# A nanobody against a cupin domain

The binder covers a stretch of β-strand and the loop that follows it on a cupin type-2 domain-containing protein from Actinomycetes.

Target: MVRWEQYGLGATMPFQAMWYSVPPGDESPIDQHPELELSIVVAGTAHVLAGGTEIEVPHGNAFLLDSSEAHVVQNRSADEVLTVFSAYWYPEAAAAAAGALAQQAAGPALTVTAGHD

Starting nanobody: DVQLVESGGGLVQPGGSLRLSCAASGRTFSLYAMGWFRQAPGKEREFVVAIGSGGTLFDAVSLEGRFTISRDNAKNTVYLQINSLRPEDTAVYYCASDSEPSRSVRDPDSIDYYWGQGTLVTVSS

Folding the sequences together gives this model.
Amino acid sequence: MVRWEQYGLGATMPFQAMWYSVPPGDESPIDQHPELELSIVVAGTAHVLAGGTEIEVPHGNAFLLDSSEAHVVQNRSADEVLTVFSAYWYPEAAAAAAGALAQQAAGPALTVTAGHD
Amino acid sequence: DVQLVESGGGLVQPGGSLRLSCAASGRTFSLYAMGWFRQAPGKEREFVVAIGSGGTLFDAVSLEGRFTISRDNAKNTVYLQINSLRPEDTAVYYCASDSEPSRSVRDPDSIDYYWGQGTLVTVSS
Repeated sequence: MVRWEQYGLGATMPFQAMWYSVPPGDESPIDQHPELELSIVVAGTAHVLAGGTEIEVPHGNAFLLDSSEAHVVQNRSADEVLTVFSAYWYPEAAAAAAGALAQQAAGPALTVTAGHD
Repeated sequence: DVQLVESGGGLVQPGGSLRLSCAASGRTFSLYAMGWFRQAPGKEREFVVAIGSGGTLFDAVSLEGRFTISRDNAKNTVYLQINSLRPEDTAVYYCASDSEPSRSVRDPDSIDYYWGQGTLVTVSS
């Protein structure tokens, strides 16, 4: 495991990150924050409720939450823990990064959808 | 009245461990998320770990899994286990809980939380 400081990157990192785990049959607390959030399901399957909609996100897939979008993440499995990695950052940092990418190349937006293939 | 009282802080050497406690009173503790935050000298308060009323666990990736939260609802107490202590872990550690049940506790600047007074952890070589 490598720390930010070991590479001299800690003073300028544009995002914060957390792990969270939801026990079988349970759900996260209601969450709402000014940071944008990219979340990756590492184990289990997430049912993400946001803005009156629900999406299913199996492991290996990700979801994006907009600034201040209220959300709950449910684990509907009877016996498997849901594990999620989340990166989050303020909209100002997102706006700066999006502007730089748009100037260099036209690429896909950083947006992923749960399991719609 | 809701009260949160932290204890267990102190002076430790690098590589050591500490266990902090947060005694909660004044409401049904098990219905609320609980979190730990810290504030190092000259820095803003930052999120460390949290546990939801249903057992959802949150931890900051930058802390490399060295911080573990647990709760004992029978004792109305939440714990923070800190392992492999480093000088940069020197901070005042705060326990917090939201005034609303079932809400997350990760915002270091919330005016809607109950906050403890803090306990100082000093890691010196």

The target's strand runs from A17 to V22, and the loop continues through P29, I30 and D31 to H33. The nanobody's CDR2 lies along the strand, while its CDR3 meets the loop. Numbering is sequential along each chain, rather than by an antibody scheme.

All structures and changes in binding described here are computed, not measured. Each variant mutates the running best, initially the starting nanobody, and is compared with it.

## 1. T56N and F58Q

Together, T56N and F58Q are predicted to weaken binding greatly. Binder T56 hydrogen-bonds to the target's E27 backbone and touches S28 and P29, while binder F58 rests against M18, Y20 and P29. The variant has no reliable placement. A polar amide probably suits that hydrophobic patch poorly, but either mutation could be responsible.

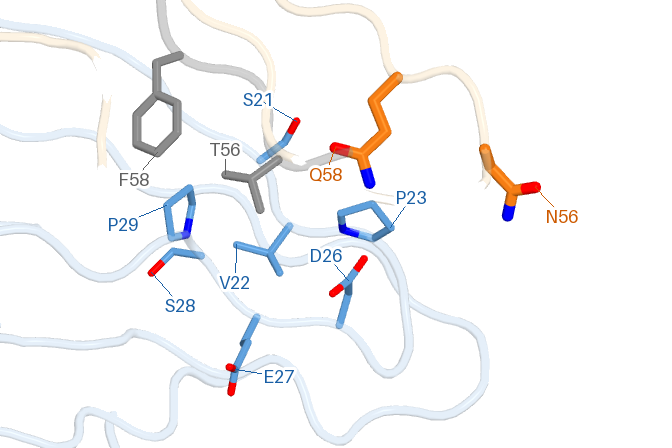
T56N and F58Q overlaid on the earlier pose near target E27, S28 and P29, with old side chains gray, new ones orange and target residues blue. Each close-up shows one of several predicted models, with close polar atoms joined by dashes; the description keeps to bonds found in a majority of the models.

## 2. F58V

F58V alone is strongly disfavored by the calculation, which cannot settle on a bound arrangement. Valine is hydrophobic but short, and probably cannot span target M18, Y20 and P29 as the phenyl ring does.

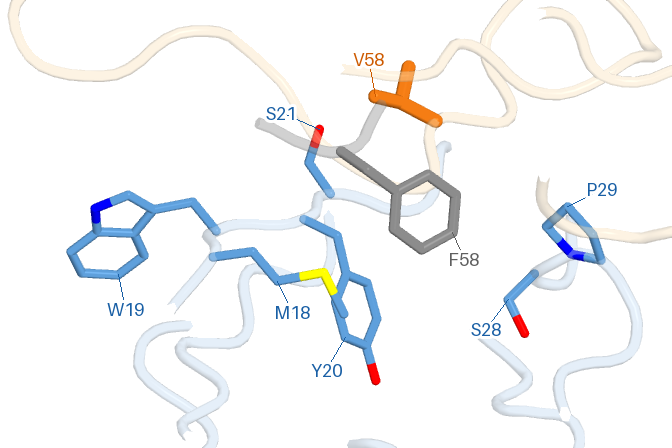
F58V overlaid on the earlier pose, with target M18, Y20 and P29.

## 3. L57F and S104A

L57F with S104A is predicted to strengthen binding greatly, and this becomes the running best. Binder residue 57 keeps its backbone hydrogen bond to target S21. Residue 104 keeps its own to I30 and still lies against D31. These unchanged contacts neither explain the gain nor show which mutation supplies it.

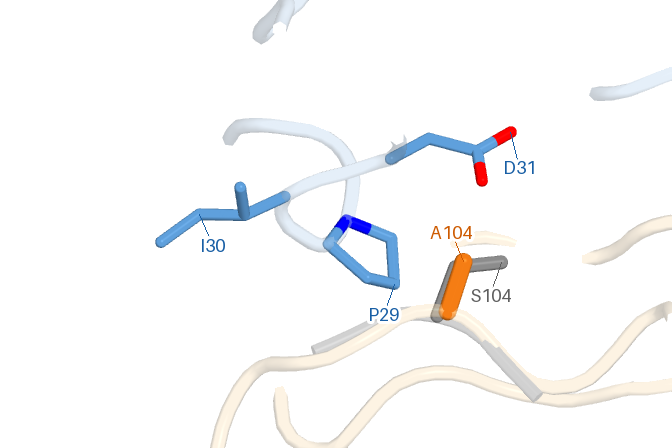
S104A beside target P29, I30 and D31.

## 4. F57P and F58Y

The calculation strongly disfavors F57P with F58Y and finds no dependable pose. Proline lacks an amide hydrogen and could disrupt the backbone pairing with target S21. Tyrosine adds a hydroxyl to the ring that meets M18, Y20 and P29. Their effects cannot be separated.

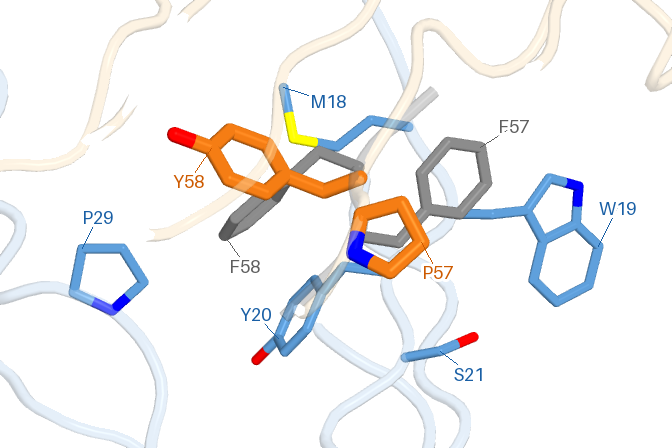
F57P and F58Y overlaid on the earlier pose, with target M18, Y20, S21 and P29.

## 5. G55R and D59N

Predicted binding is much weaker with G55R and D59N, and the placement becomes uncertain. Binder G55 only grazes target S21, P23 and D26, while D59 pairs with the W19 backbone. Asparagine could keep that pairing, so replacing the small, flexible glycine is the likelier problem, though this is unproven.

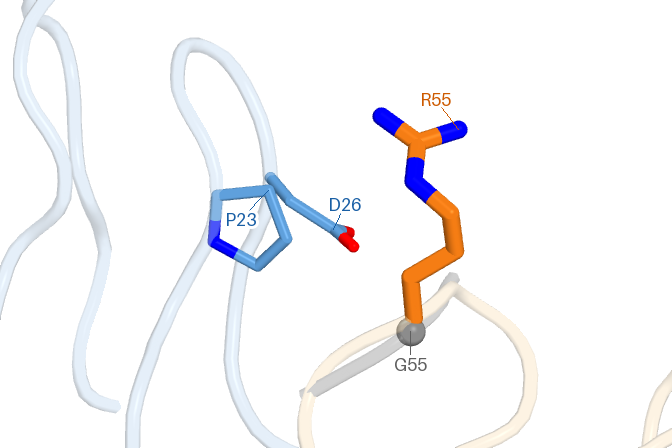
G55R near target P23 and D26.

## 6. F57L and F58H

F57L with F58H is strongly disfavored, leaving no trustworthy pose. Leucine at 57 already paired with target S21 in the starting design. Suspicion therefore falls on histidine, which is smaller and more polar than the phenylalanine contacting M18, Y20 and P29.

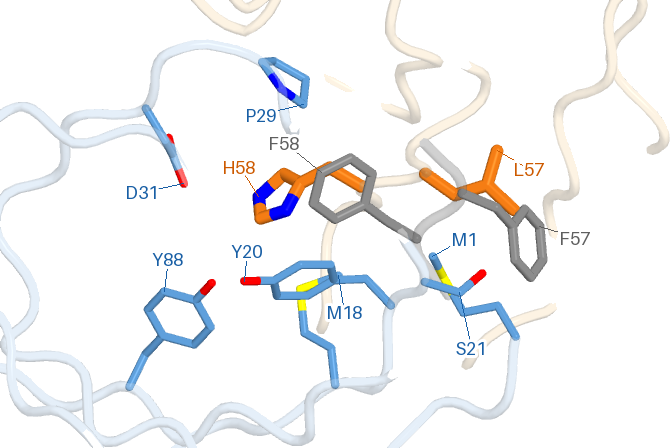
F57L and F58H with target M18, Y20, S21 and P29.

## 7. S102N

S102N is predicted to strengthen binding and joins the running best. Both serine and asparagine make a backbone hydrogen bond to target I30. The new side chain might help shape CDR3, but the contacts offer no explanation.

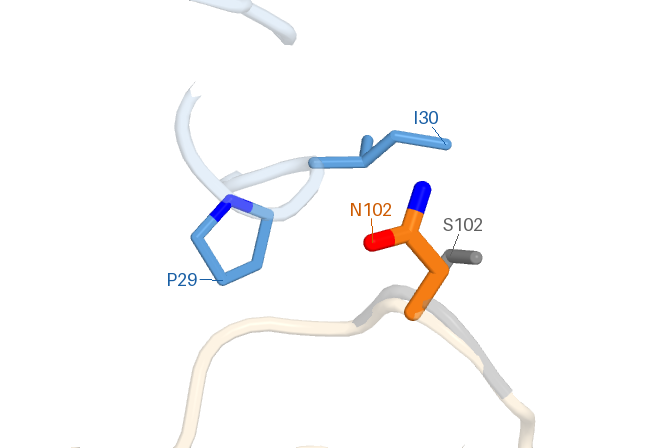
S102N beside target P29 and I30.

## 8. D59P

With D59P, predicted binding weakens sharply and no convincing complex emerges. Binder D59 hydrogen-bonds to target W19, backbone to backbone. Proline cannot donate such a bond and restricts the chain's shape, so it probably breaks the pairing.

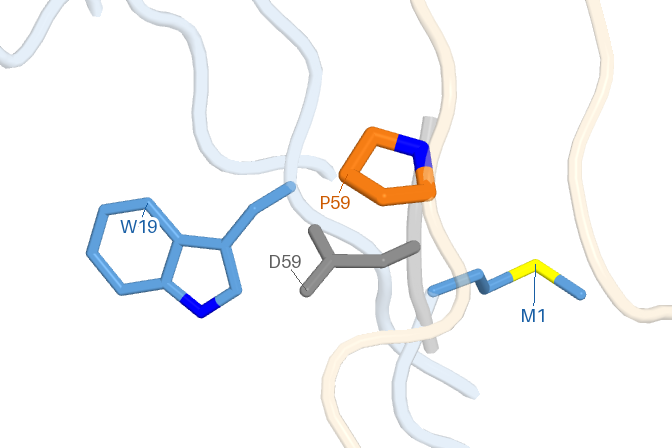
D59P with target M1 and W19.

## 9. G55L and T56V

G55L plus T56V is strongly disfavored, and the binder's position is unresolved. Leucine adds bulk where glycine skims the target. Valine has threonine's shape but lacks its hydroxyl, the likely partner of the target's E27 backbone. Either change could matter.

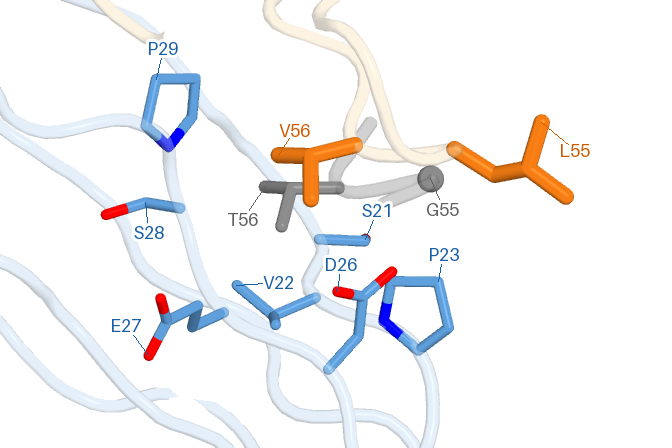
G55L and T56V near target P23, D26, E27, S28 and P29.

## 10. F58H and N102S

Combining F58H and N102S is predicted to weaken binding greatly, with no secure pose. Serine at 102 bonded to target I30 in variant 3, which differs from this one only at 58. That points to histidine as a poor match for M18, Y20 and P29.

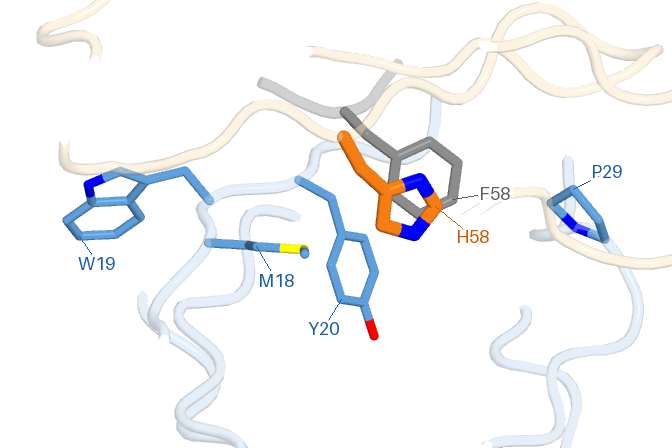
F58H with target M18, Y20 and P29.

## 11. T56K

The calculation strongly disfavors T56K and cannot place the binder reliably. Threonine fits against target E27, S28 and P29. Despite the acidic residues nearby, a long, charged lysine may simply not fit there.

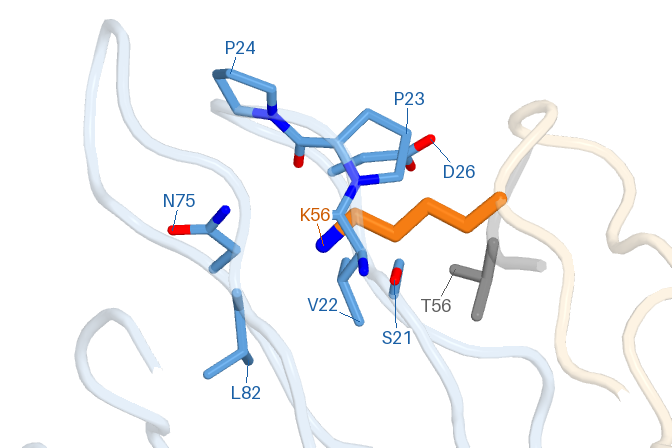
T56K overlaid on the earlier pose, with target S21, V22, P23 and D26.

## 12. T56S and D59V

T56S with D59V is favored by the calculation, and both are carried forward. Serine gives up threonine's contacts with target E27, S28 and P29 and touches V22 instead, so the E27 hydrogen bond appears dispensable. Valine keeps the backbone bond to W19 and now also nestles against that residue. Valine suits β-strands and hydrophobic neighbors, which may help, but neither mutation is tested alone.

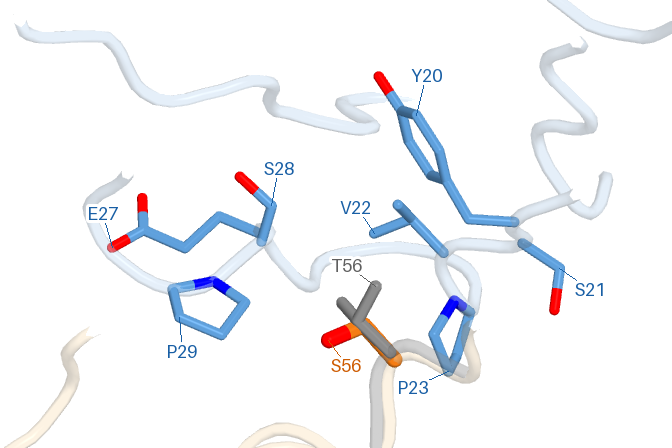
T56S with target V22, E27, S28 and P29.

## 13. G55P and S56Y

G55P and S56Y together are predicted to weaken binding severely, and the pose is no longer dependable. Proline would stiffen the backbone where glycine brushes target P23 and D26. Tyrosine puts a large ring where serine meets V22. The pair does not reveal which matters more.

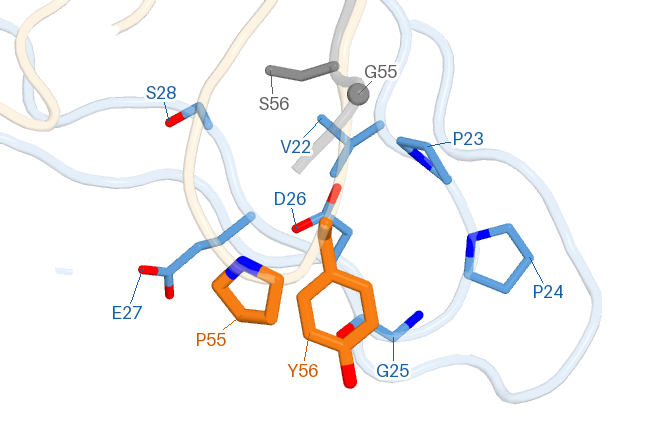
G55P and S56Y overlaid on the earlier pose, with target V22, P23 and D26.

## 14. F57I and R106H

F57I with R106H leaves predicted binding about the same, so the running best stays. Isoleucine preserves the backbone bond to target S21. Binder R106 lies against M18, D31, H33 and Y88, forming a salt bridge with D31 and a hydrogen bond with H33. Histidine still touches M18, D31 and H33 and hydrogen-bonds to D31, but loses the rest. The salt bridge seems replaceable, although the mutations could offset each other.

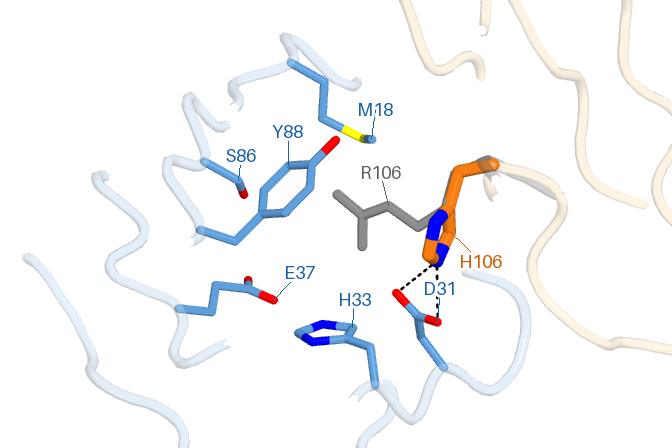
R106H with target M18, D31, H33 and Y88.

## 15. G52H

G52H is strongly disfavored by the calculation, which yields no credible placement. Binder G52 makes only slight contact with target P29. A histidine ring may crowd that spot or distort CDR2.

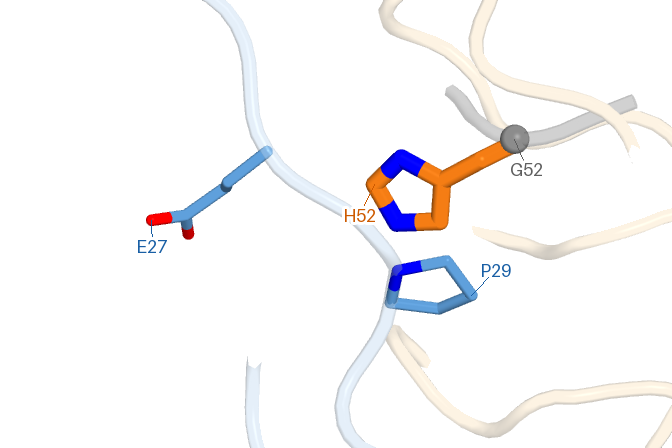
G52H near target E27 and P29.

## 16. S56Y

Predicted binding falls steeply with S56Y alone, and the pose is uncertain. Tyrosine probably overfills the space where serine touches target V22, consistent with the lysine result. This mutation could account for variant 13 without any effect from G55P.

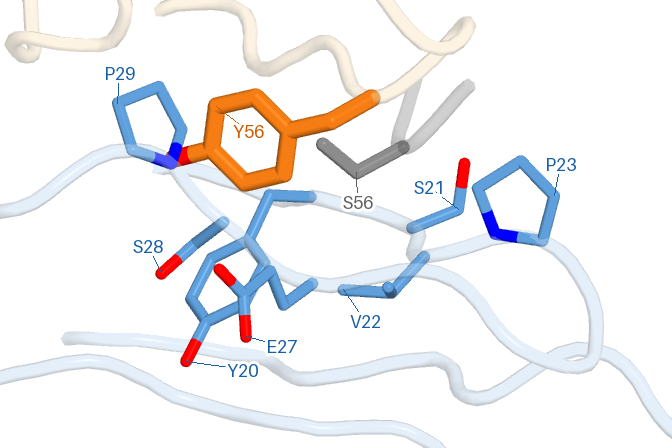
S56Y with target V22, E27, S28 and P29.

## The final design

The overall best is variant 12, carrying T56S, L57F, D59V, S102N and S104A. Its interface is modelled with confidence, and it is predicted to bind much more strongly than the starting nanobody.

Final nanobody: DVQLVESGGGLVQPGGSLRLSCAASGRTFSLYAMGWFRQAPGKEREFVVAIGSGGSFFVAVSLEGRFTISRDNAKNTVYLQINSLRPEDTAVYYCASDSEPNRAVRDPDSIDYYWGQGTLVTVSS

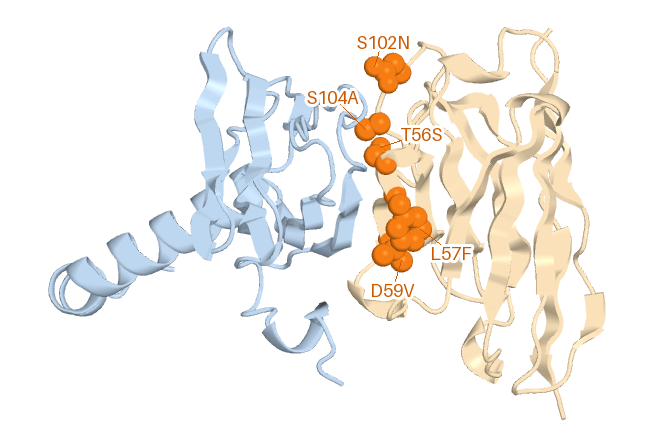
The final complex, with the target pale blue, the binder pale orange and side chains that differ from the start as orange spheres.

## What this target wants

The predictions favor a binder that pairs its backbone with the target's strand: binder F57 with S21, V59 with W19, and V61 with A17. Phenylalanine or isoleucine can serve at 57, and valine suits 59. V61, never mutated, also contacts target W4, M18, W19 and F85.

The clearest side-chain preference is binder F58, against target M18, Y20 and P29. Every variant replacing it is disfavored. Position 56 favors a small residue, serine or threonine, and glycine is the safest choice at 52 and 55, although 55 is only changed alongside other positions.

In CDR3, the predictions favor N102 and accommodate the small A104, both bonded to the target's I30 backbone. Position 106 appears to accept arginine or histidine, each able to make a polar contact with D31.

The calculations argue against proline in the paired strand, long or bulky side chains at 52, 55 and 56, and smaller or more polar replacements for F58.